The target is an HTH arsR-type domain-containing protein.

Target sequence: MLKQLHSRHRANEDLMARLRSASRRRQTRMSRAISEEALLEAVADTSRRRVLDLLLAHGEVTPTALAEELPFTRQAVTKHLAVLDRAGLVASTRRGREVRYSIRPEHLDIAVRAMAKVAARWDARLGAIKRMAESNAVARKKVAPPLKRPRTTLDSKAGP

Starting minibinder sequence: MPLSPSERFLRAFDRWATSERAQVDAMREFGENPSPDQEEIFERMYEEARSDGAHSREARRELDEIARRFRRRLRAA

Co-folded model of the target and the binder:
């Protein structure tokens, strides 16, 4: 109640930055339980990746600066930054009239590990699919004599 | 040279996206010529891939289409 009433009277960017910062400190404590799925969803969007690439290149940016370099409105950039913030990939600091955003390097490593775990799981599934596809191809060739095995394999004592 | 955190992230992202594409393409290739003896294995791999919450929306759509084509062709065979 008090927060909403005071927010209506305070149109200053400093108040908005303080409210976001306080909410963010609370979010940071809770965000230590961020799921790998939330991290992966945050980085999967092509437009959000472009925002993230600029953050990685510049270290610290404002929504205004990002909008100057990207084909997005400032509103869209702010929306993307909010998603990255909720996923824990960026942090904000107040600097005058605009909030500045930077990558949280410790959380980058969490995201890297999450992506690596998923990719490894998918690589294992890919291997299983390929083995089944090879078995299917062999079964379909069962009616005709097998073509010669190329001598690209090691010389085997098991003749043919 | 040791990779920077940014380079590690971008490499992990590229690996992740490449692995997703490869998996979808492999499922498509496997499903091109369905046979009844492969039905149970195909459906299990489809269920495992589809229940994986980490797949993009585009990949999930492609997997669903692959499964529908597989089932149609299997019934027609």

No binding measurements enter this account; every structure and outcome is a computational prediction.

The first candidate carries Trp16Met, Gln23Val and Ile41Pro, and is a better predicted binder than the starting design. In binder helix 1, Met16 keeps the tryptophan's contacts with target Leu40, Met115 and Val118 but gives up Val43, Ala44 and Trp122. Val23 loses a hydrogen bond to target Arg125, still lies against that residue and Trp122, and adds Leu126. In helix 2, Pro41 meets target Met132 as isoleucine did. Binder Arg15 and Ser19 lose hydrogen bonds to the target backbone. Compact nonpolar side chains may fit this largely hydrophobic surface better, although no single mutation can be credited. All three are carried forward in what is now the current lead.

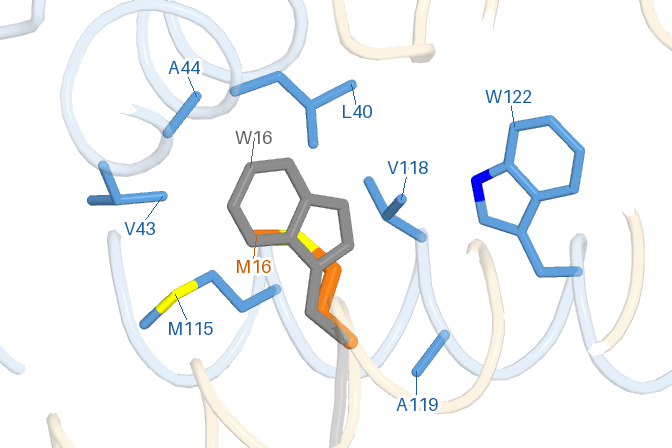
Trp16Met, with the old side chain in gray, the new one in orange, and target residues including Leu40, Met115 and Val118 in blue. The close-ups each come from a single predicted structure, whose polar contacts are dashed; the description keeps to bonds found in a majority of the models.

Adding Leu10Phe and Arg44His gives a better predicted binder than the current lead. Leu10, in helix 1, only grazes target Asp53, whereas the phenylalanine rests against both Arg49 and Asp53, and binder Ser6 gains a hydrogen bond to Asp53. In helix 2, a marginal contact between Arg44 and target Met132 disappears with histidine. The broader aromatic surface at position 10 is a plausible contributor, though its effect is not isolated. Both mutations join the current lead.

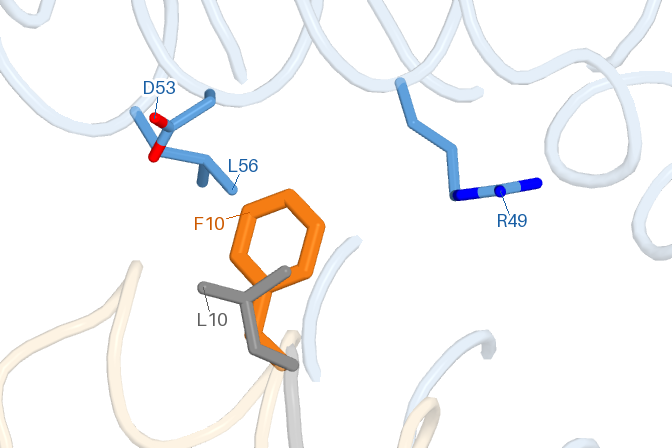
Leu10Phe beside target Arg49, Asp53 and Leu56.

With Arg8Pro and Phe30Leu, the candidate is a poorer predicted binder, and the current lead stands. Proline removes the salt bridge from binder Arg8 to target Asp109 and, lacking a backbone amide hydrogen, may unsettle helix 1. Farther along that helix, Leu30 retains the phenylalanine's partners, target Met132 and Ala133, with a smaller side chain.

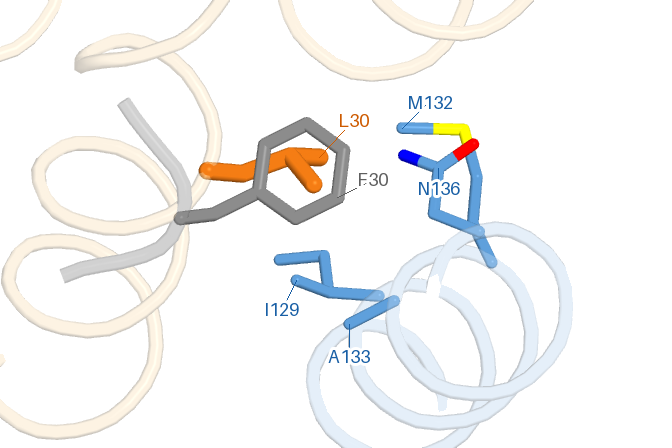
Phe30Leu near target Ile129, Met132, Ala133 and Asn136.

Arg8Glu together with Val23Leu yields a far poorer predicted binder. The binder cannot be placed reliably, so only the old contacts offer clues. Glutamate would face target Asp109 with a like charge where arginine formed a salt bridge, and leucine might crowd the space that valine occupies among target Trp122, Arg125 and Leu126.

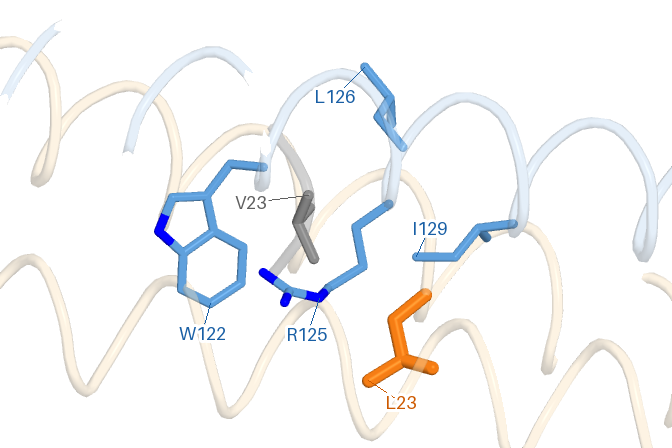
Val23Leu overlaid on the current lead's pose, with target Trp122, Arg125 and Leu126.

The pair Phe10Ala and Gln38Lys makes a poorer predicted binder. Alanine gives up the ring's packing against target Arg49 and Asp53, keeping only a faint touch on Arg49. In helix 2, Lys38 preserves the glutamine's contact with target Asn136 but brings a positive charge close to Arg140. Lost packing and repulsion may both contribute.

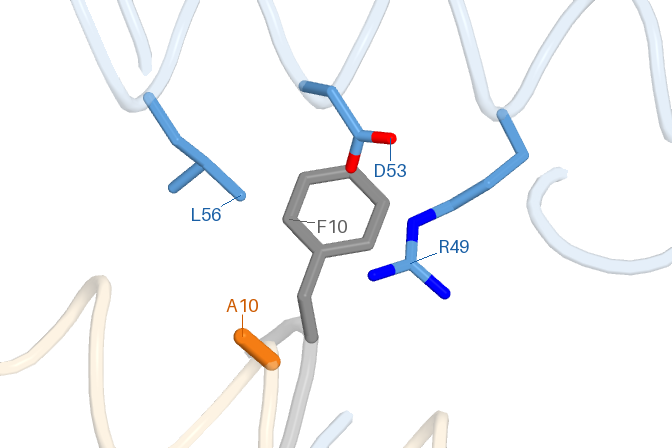
Phe10Ala with target Arg49, Asp53 and Leu56.

A candidate combining Phe30Tyr, Pro41Arg and Leu63Ala is a far poorer predicted binder. The binder shifts, and Tyr30 meets target Ile129 and Ala133 where phenylalanine met Met132 and Ala133. Arg41 still reaches target Met132, while Ala63, in helix 3, loses the leucine's slight contact with Trp122. Binder loop residues Ala54 and His55 also come away from target Val118 and Trp122. The shift cannot be assigned to any one mutation.

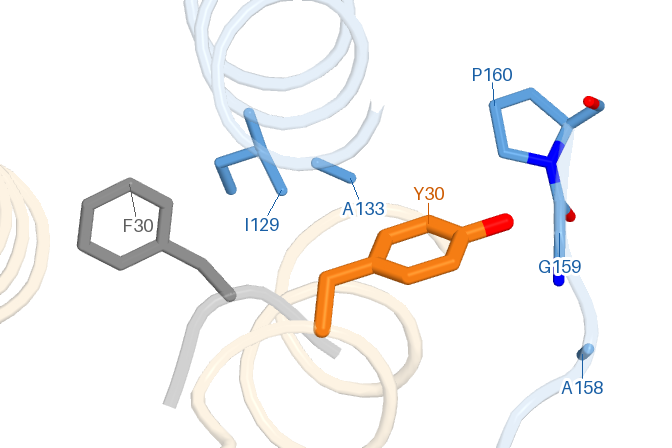
Phe30Tyr near target Ile129 and Ala133, with the current lead overlaid on the new pose.

Arg8Glu and Asp52Val produce a far poorer predicted binder. The salt bridge from binder position 8 to target Asp109 is gone, as are those from loop residue Asp52 to target Arg121 and Arg125. The binder settles in a different arrangement, with Val52 against target Leu126 and Glu8 lacking a stable partner. These complementary charges, far apart on the interface, may help hold the binder in register.

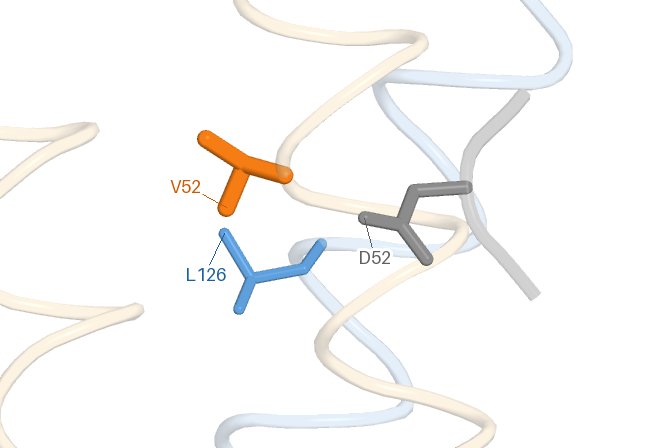
Asp52Val and target Leu126, with the current lead overlaid on the new pose.

Two loop mutations, Gly53His and His55Gln, give a far poorer predicted binder. Gly53 only brushes target Glu37 in the current lead, but the candidate docks differently, with His53 touching and hydrogen bonding to target Asp123. Gln55 does not maintain the histidine's contact with target Trp122. The loop may need glycine's backbone freedom, the ring at position 55, or both, and the new hydrogen bond does not appear to compensate.

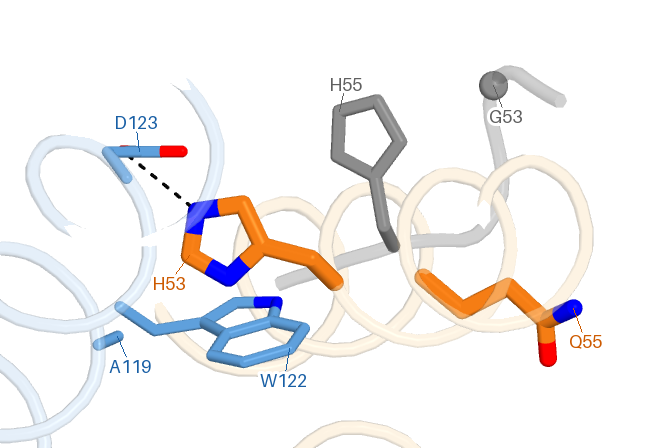
Gly53His and His55Gln near target Trp122 and Asp123, with the current lead overlaid on the new pose.

Introducing Phe13Ser and Pro41Val results in a far poorer predicted binder. Phe13, in helix 1, spans target Val43, Arg49 and Met115, whereas serine reaches only Met115, and the binder moves on the surface. Val41 keeps the contact with target Met132. A small polar side chain probably leaves the ring's site underfilled, although an effect of replacing the proline cannot be excluded.

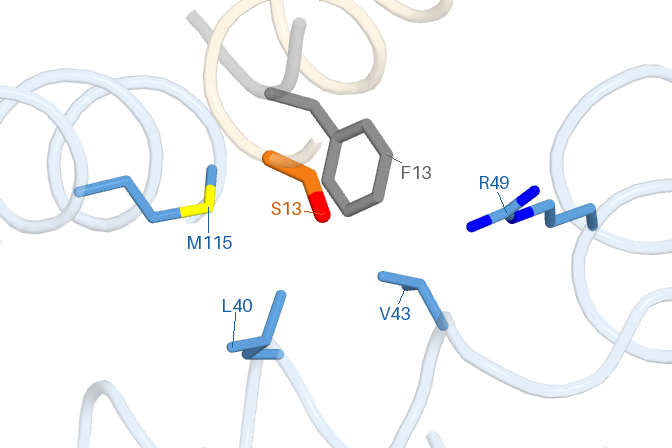
Phe13Ser among target Leu40, Val43, Arg49 and Met115.

The candidate bearing Val23Leu and Phe30Trp is a far poorer predicted binder. No dependable arrangement of the complex emerges. Both mutations enlarge helix 1 side chains that already lie against the target, Val23 at Trp122, Arg125 and Leu126, and Phe30 at Met132 and Ala133. Crowding is a reasonable inference, but both candidates with Leu23 carry a second mutation that could be responsible.

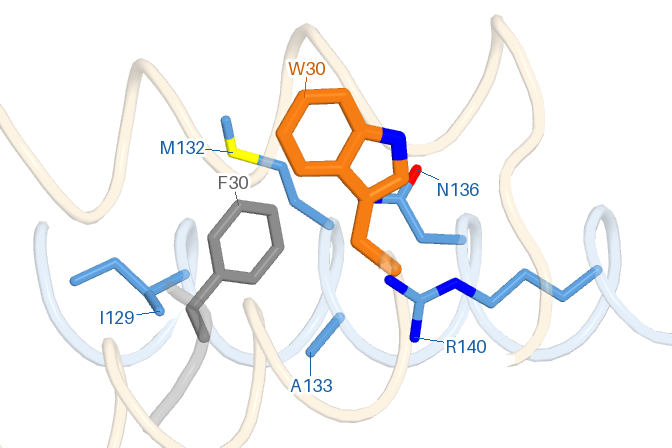
Phe30Trp overlaid on the current lead's pose, with target Met132, Ala133 and Asn136.

Phe13Leu paired with Ala26Ile makes a far poorer predicted binder. Leu13 holds target Arg49 and Met115 but loses Val43, while Ile26 extends from the alanine's partner, target Ile129, to Leu126 and Lys130. Nearer the start of helix 1, binder Ser6 loses its hydrogen bond to target Asp53, and binder Phe10 trades target Arg49 for Leu56. Added contacts at one site thus need not help when the seating of the helix changes elsewhere.

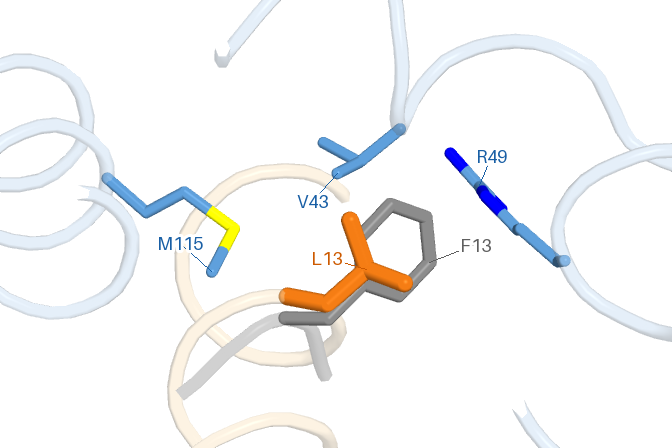
Phe13Leu with target Val43, Arg49 and Met115.

Glu20Tyr and Ala54Phe give a poorer predicted binder. Tyr20, in helix 1, lies against target Trp122 as glutamate did. In the loop, Phe54 loses the alanine's contact with target Val118 and only skims Ala44, and binder His55 leaves Trp122. Binder Glu48 gains a salt bridge to target Arg125 and binder Asp52 a contact with Trp122, apparently without making up the difference.

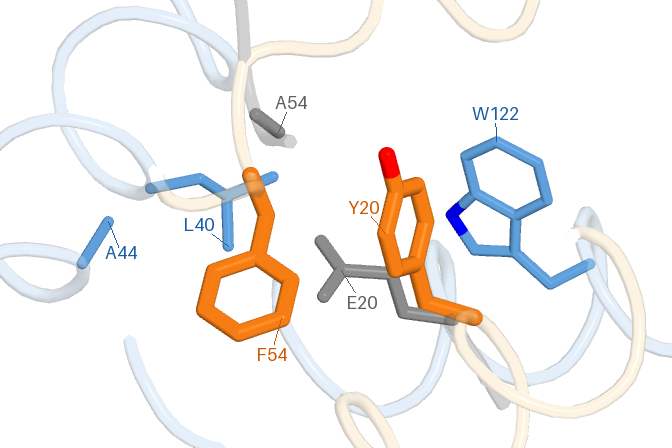
Ala54Phe and Glu20Tyr near target Leu40, Ala44 and Trp122, with the current lead overlaid on the new pose.

When Glu20Tyr comes with Ala54Met, the result is also a poorer predicted binder than the current lead. Tyr20 again meets target Trp122, while Met54 loses Val118 and scarcely reaches Trp122. As before, binder His55 loses its contact and Glu48 pairs with target Arg125. The repeated pattern suggests little room at position 54, but the shared tyrosine could equally be disturbing the loop.

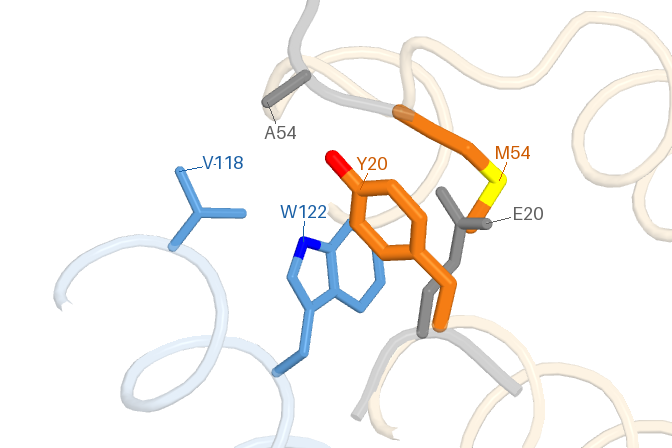
Ala54Met and Glu20Tyr near target Val118 and Trp122, with the current lead overlaid on the new pose.

With Ala26Phe and Asp52Trp, the candidate is a far poorer predicted binder. Its position on the target is too uncertain for new contacts to be read. Phenylalanine puts a large ring where a methyl group met target Ile129, and tryptophan removes the negative charge that paired with target Arg121 and Arg125. Excess bulk, lost charge pairing or both could account for the result.

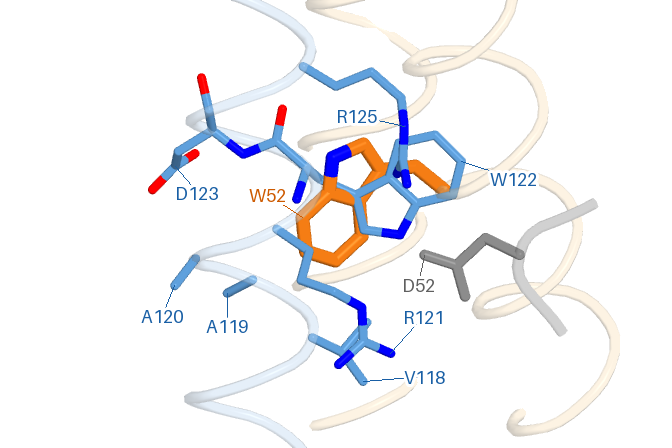
Asp52Trp overlaid on the current lead's pose, with target Arg121, Trp122 and Arg125.

Combining Phe13Leu with Leu63Asn yields a poorer predicted binder. Here Leu13 keeps the phenylalanine's partners, target Val43, Arg49 and Met115, and Asn63 loses only a glancing contact with target Trp122. The contacts do not readily explain the decline. Leucine may fill its site less fully, or a polar residue in helix 3 may weaken the binder's own packing.

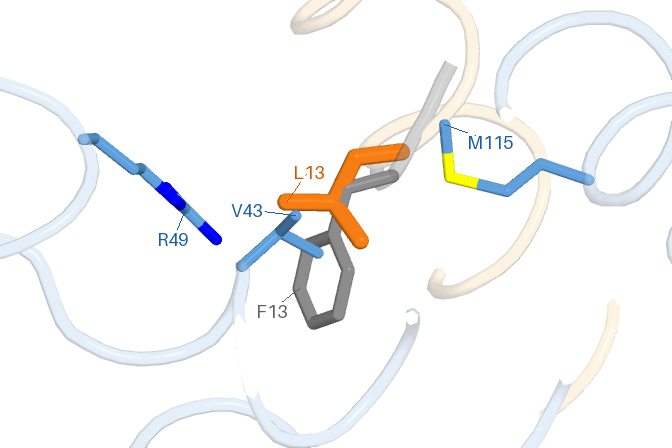
Phe13Leu among target Val43, Arg49 and Met115, with the current lead overlaid on the new pose.

Pro5Phe and Phe9Gln, near the start of helix 1, make a far poorer predicted binder. Where proline lightly touched target Leu56 and Leu108, Phe5 lies against both, along with Pro105 and Asp109. Phe9, however, sat in a hydrophobic cluster of target Val43, Leu52, Leu56, Leu108 and Met115, and glutamine meets only Leu108 and Val112. Binder Ala49 also loses target Trp122. A ring at position 5 appears unable to stand in for one at position 9.

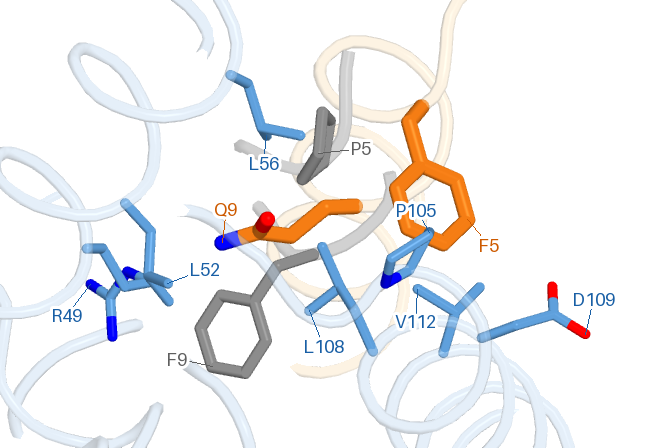
Phe9Gln and Pro5Phe near target Leu52, Leu56, Leu108 and Val112, with the current lead overlaid on the new pose.

Met16Gln with Glu20Asp gives a far poorer predicted binder. The modelled complex is unreliable, so any explanation rests on the current lead. Glutamine would place a polar amide against target Leu40, Met115 and Val118, which suit the nonpolar methionine. Aspartate keeps the glutamate's charge but is a methylene shorter, leaving less chain to lay against target Trp122.

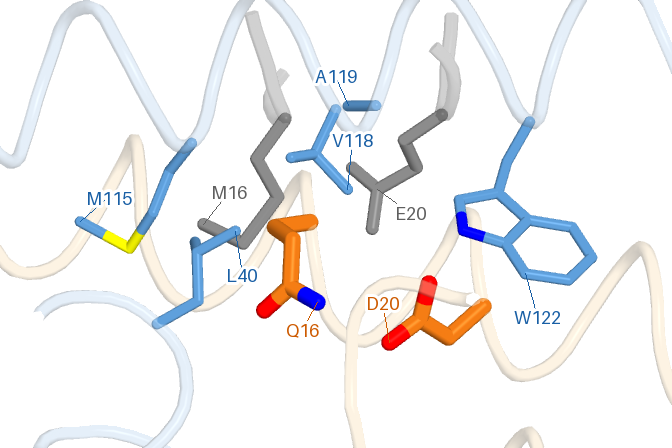
Met16Gln and Glu20Asp with target Leu40, Met115, Val118 and Trp122.

The best design overall is the second candidate, which carries Leu10Phe, Trp16Met, Gln23Val, Ile41Pro and Arg44His. It is a far better predicted binder than the starting design, and its interface is modelled with confidence.

Final minibinder sequence: MPLSPSERFFRAFDRMATSERAVVDAMREFGENPSPDQEEPFEHMYEEARSDGAHSREARRELDEIARRFRRRLRAA

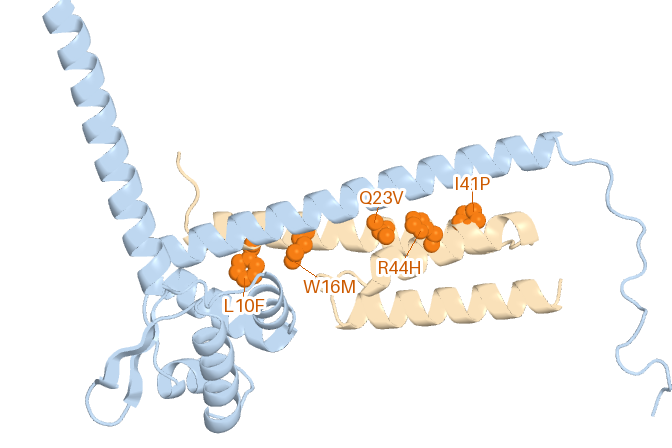
The final complex, with the target in pale blue, the binder in pale orange, and side chains that differ from the start as orange spheres.

For this target, the predictions favor a long binder helix with a nonpolar face of closely matched side chain sizes. Phe9 and Phe13 occupy the hydrophobic patch around target Val43 and Met115, and Phe10 covers target Arg49 and Asp53. Farther along, the favored residues are methionine at 16 against target Leu40 and Val118, compact valine at 23 against Trp122 and Leu126, small alanine at 26 against Ile129, and phenylalanine at 30 against Met132 and Ala133. Binder Pro41 and Met45 add packing on target Met132 from helix 2.

Around this face, the predictions favor complementary charges: binder Arg8 opposite target Asp109, Arg15 opposite Asp123, and Asp52 opposite Arg121 and Arg125. They also favor a binder loop that keeps Gly53 and Ala54 small and His55 against target Trp122. The changes to avoid are polar residues at binder positions 9, 13 and 16, smaller side chains at 10 and 13, added bulk at 23, 26, 30 and 54, loss of the charges at 8 and 52, and a positive charge near target Arg140. Because every candidate combines mutations, each of these single-position preferences remains an inference.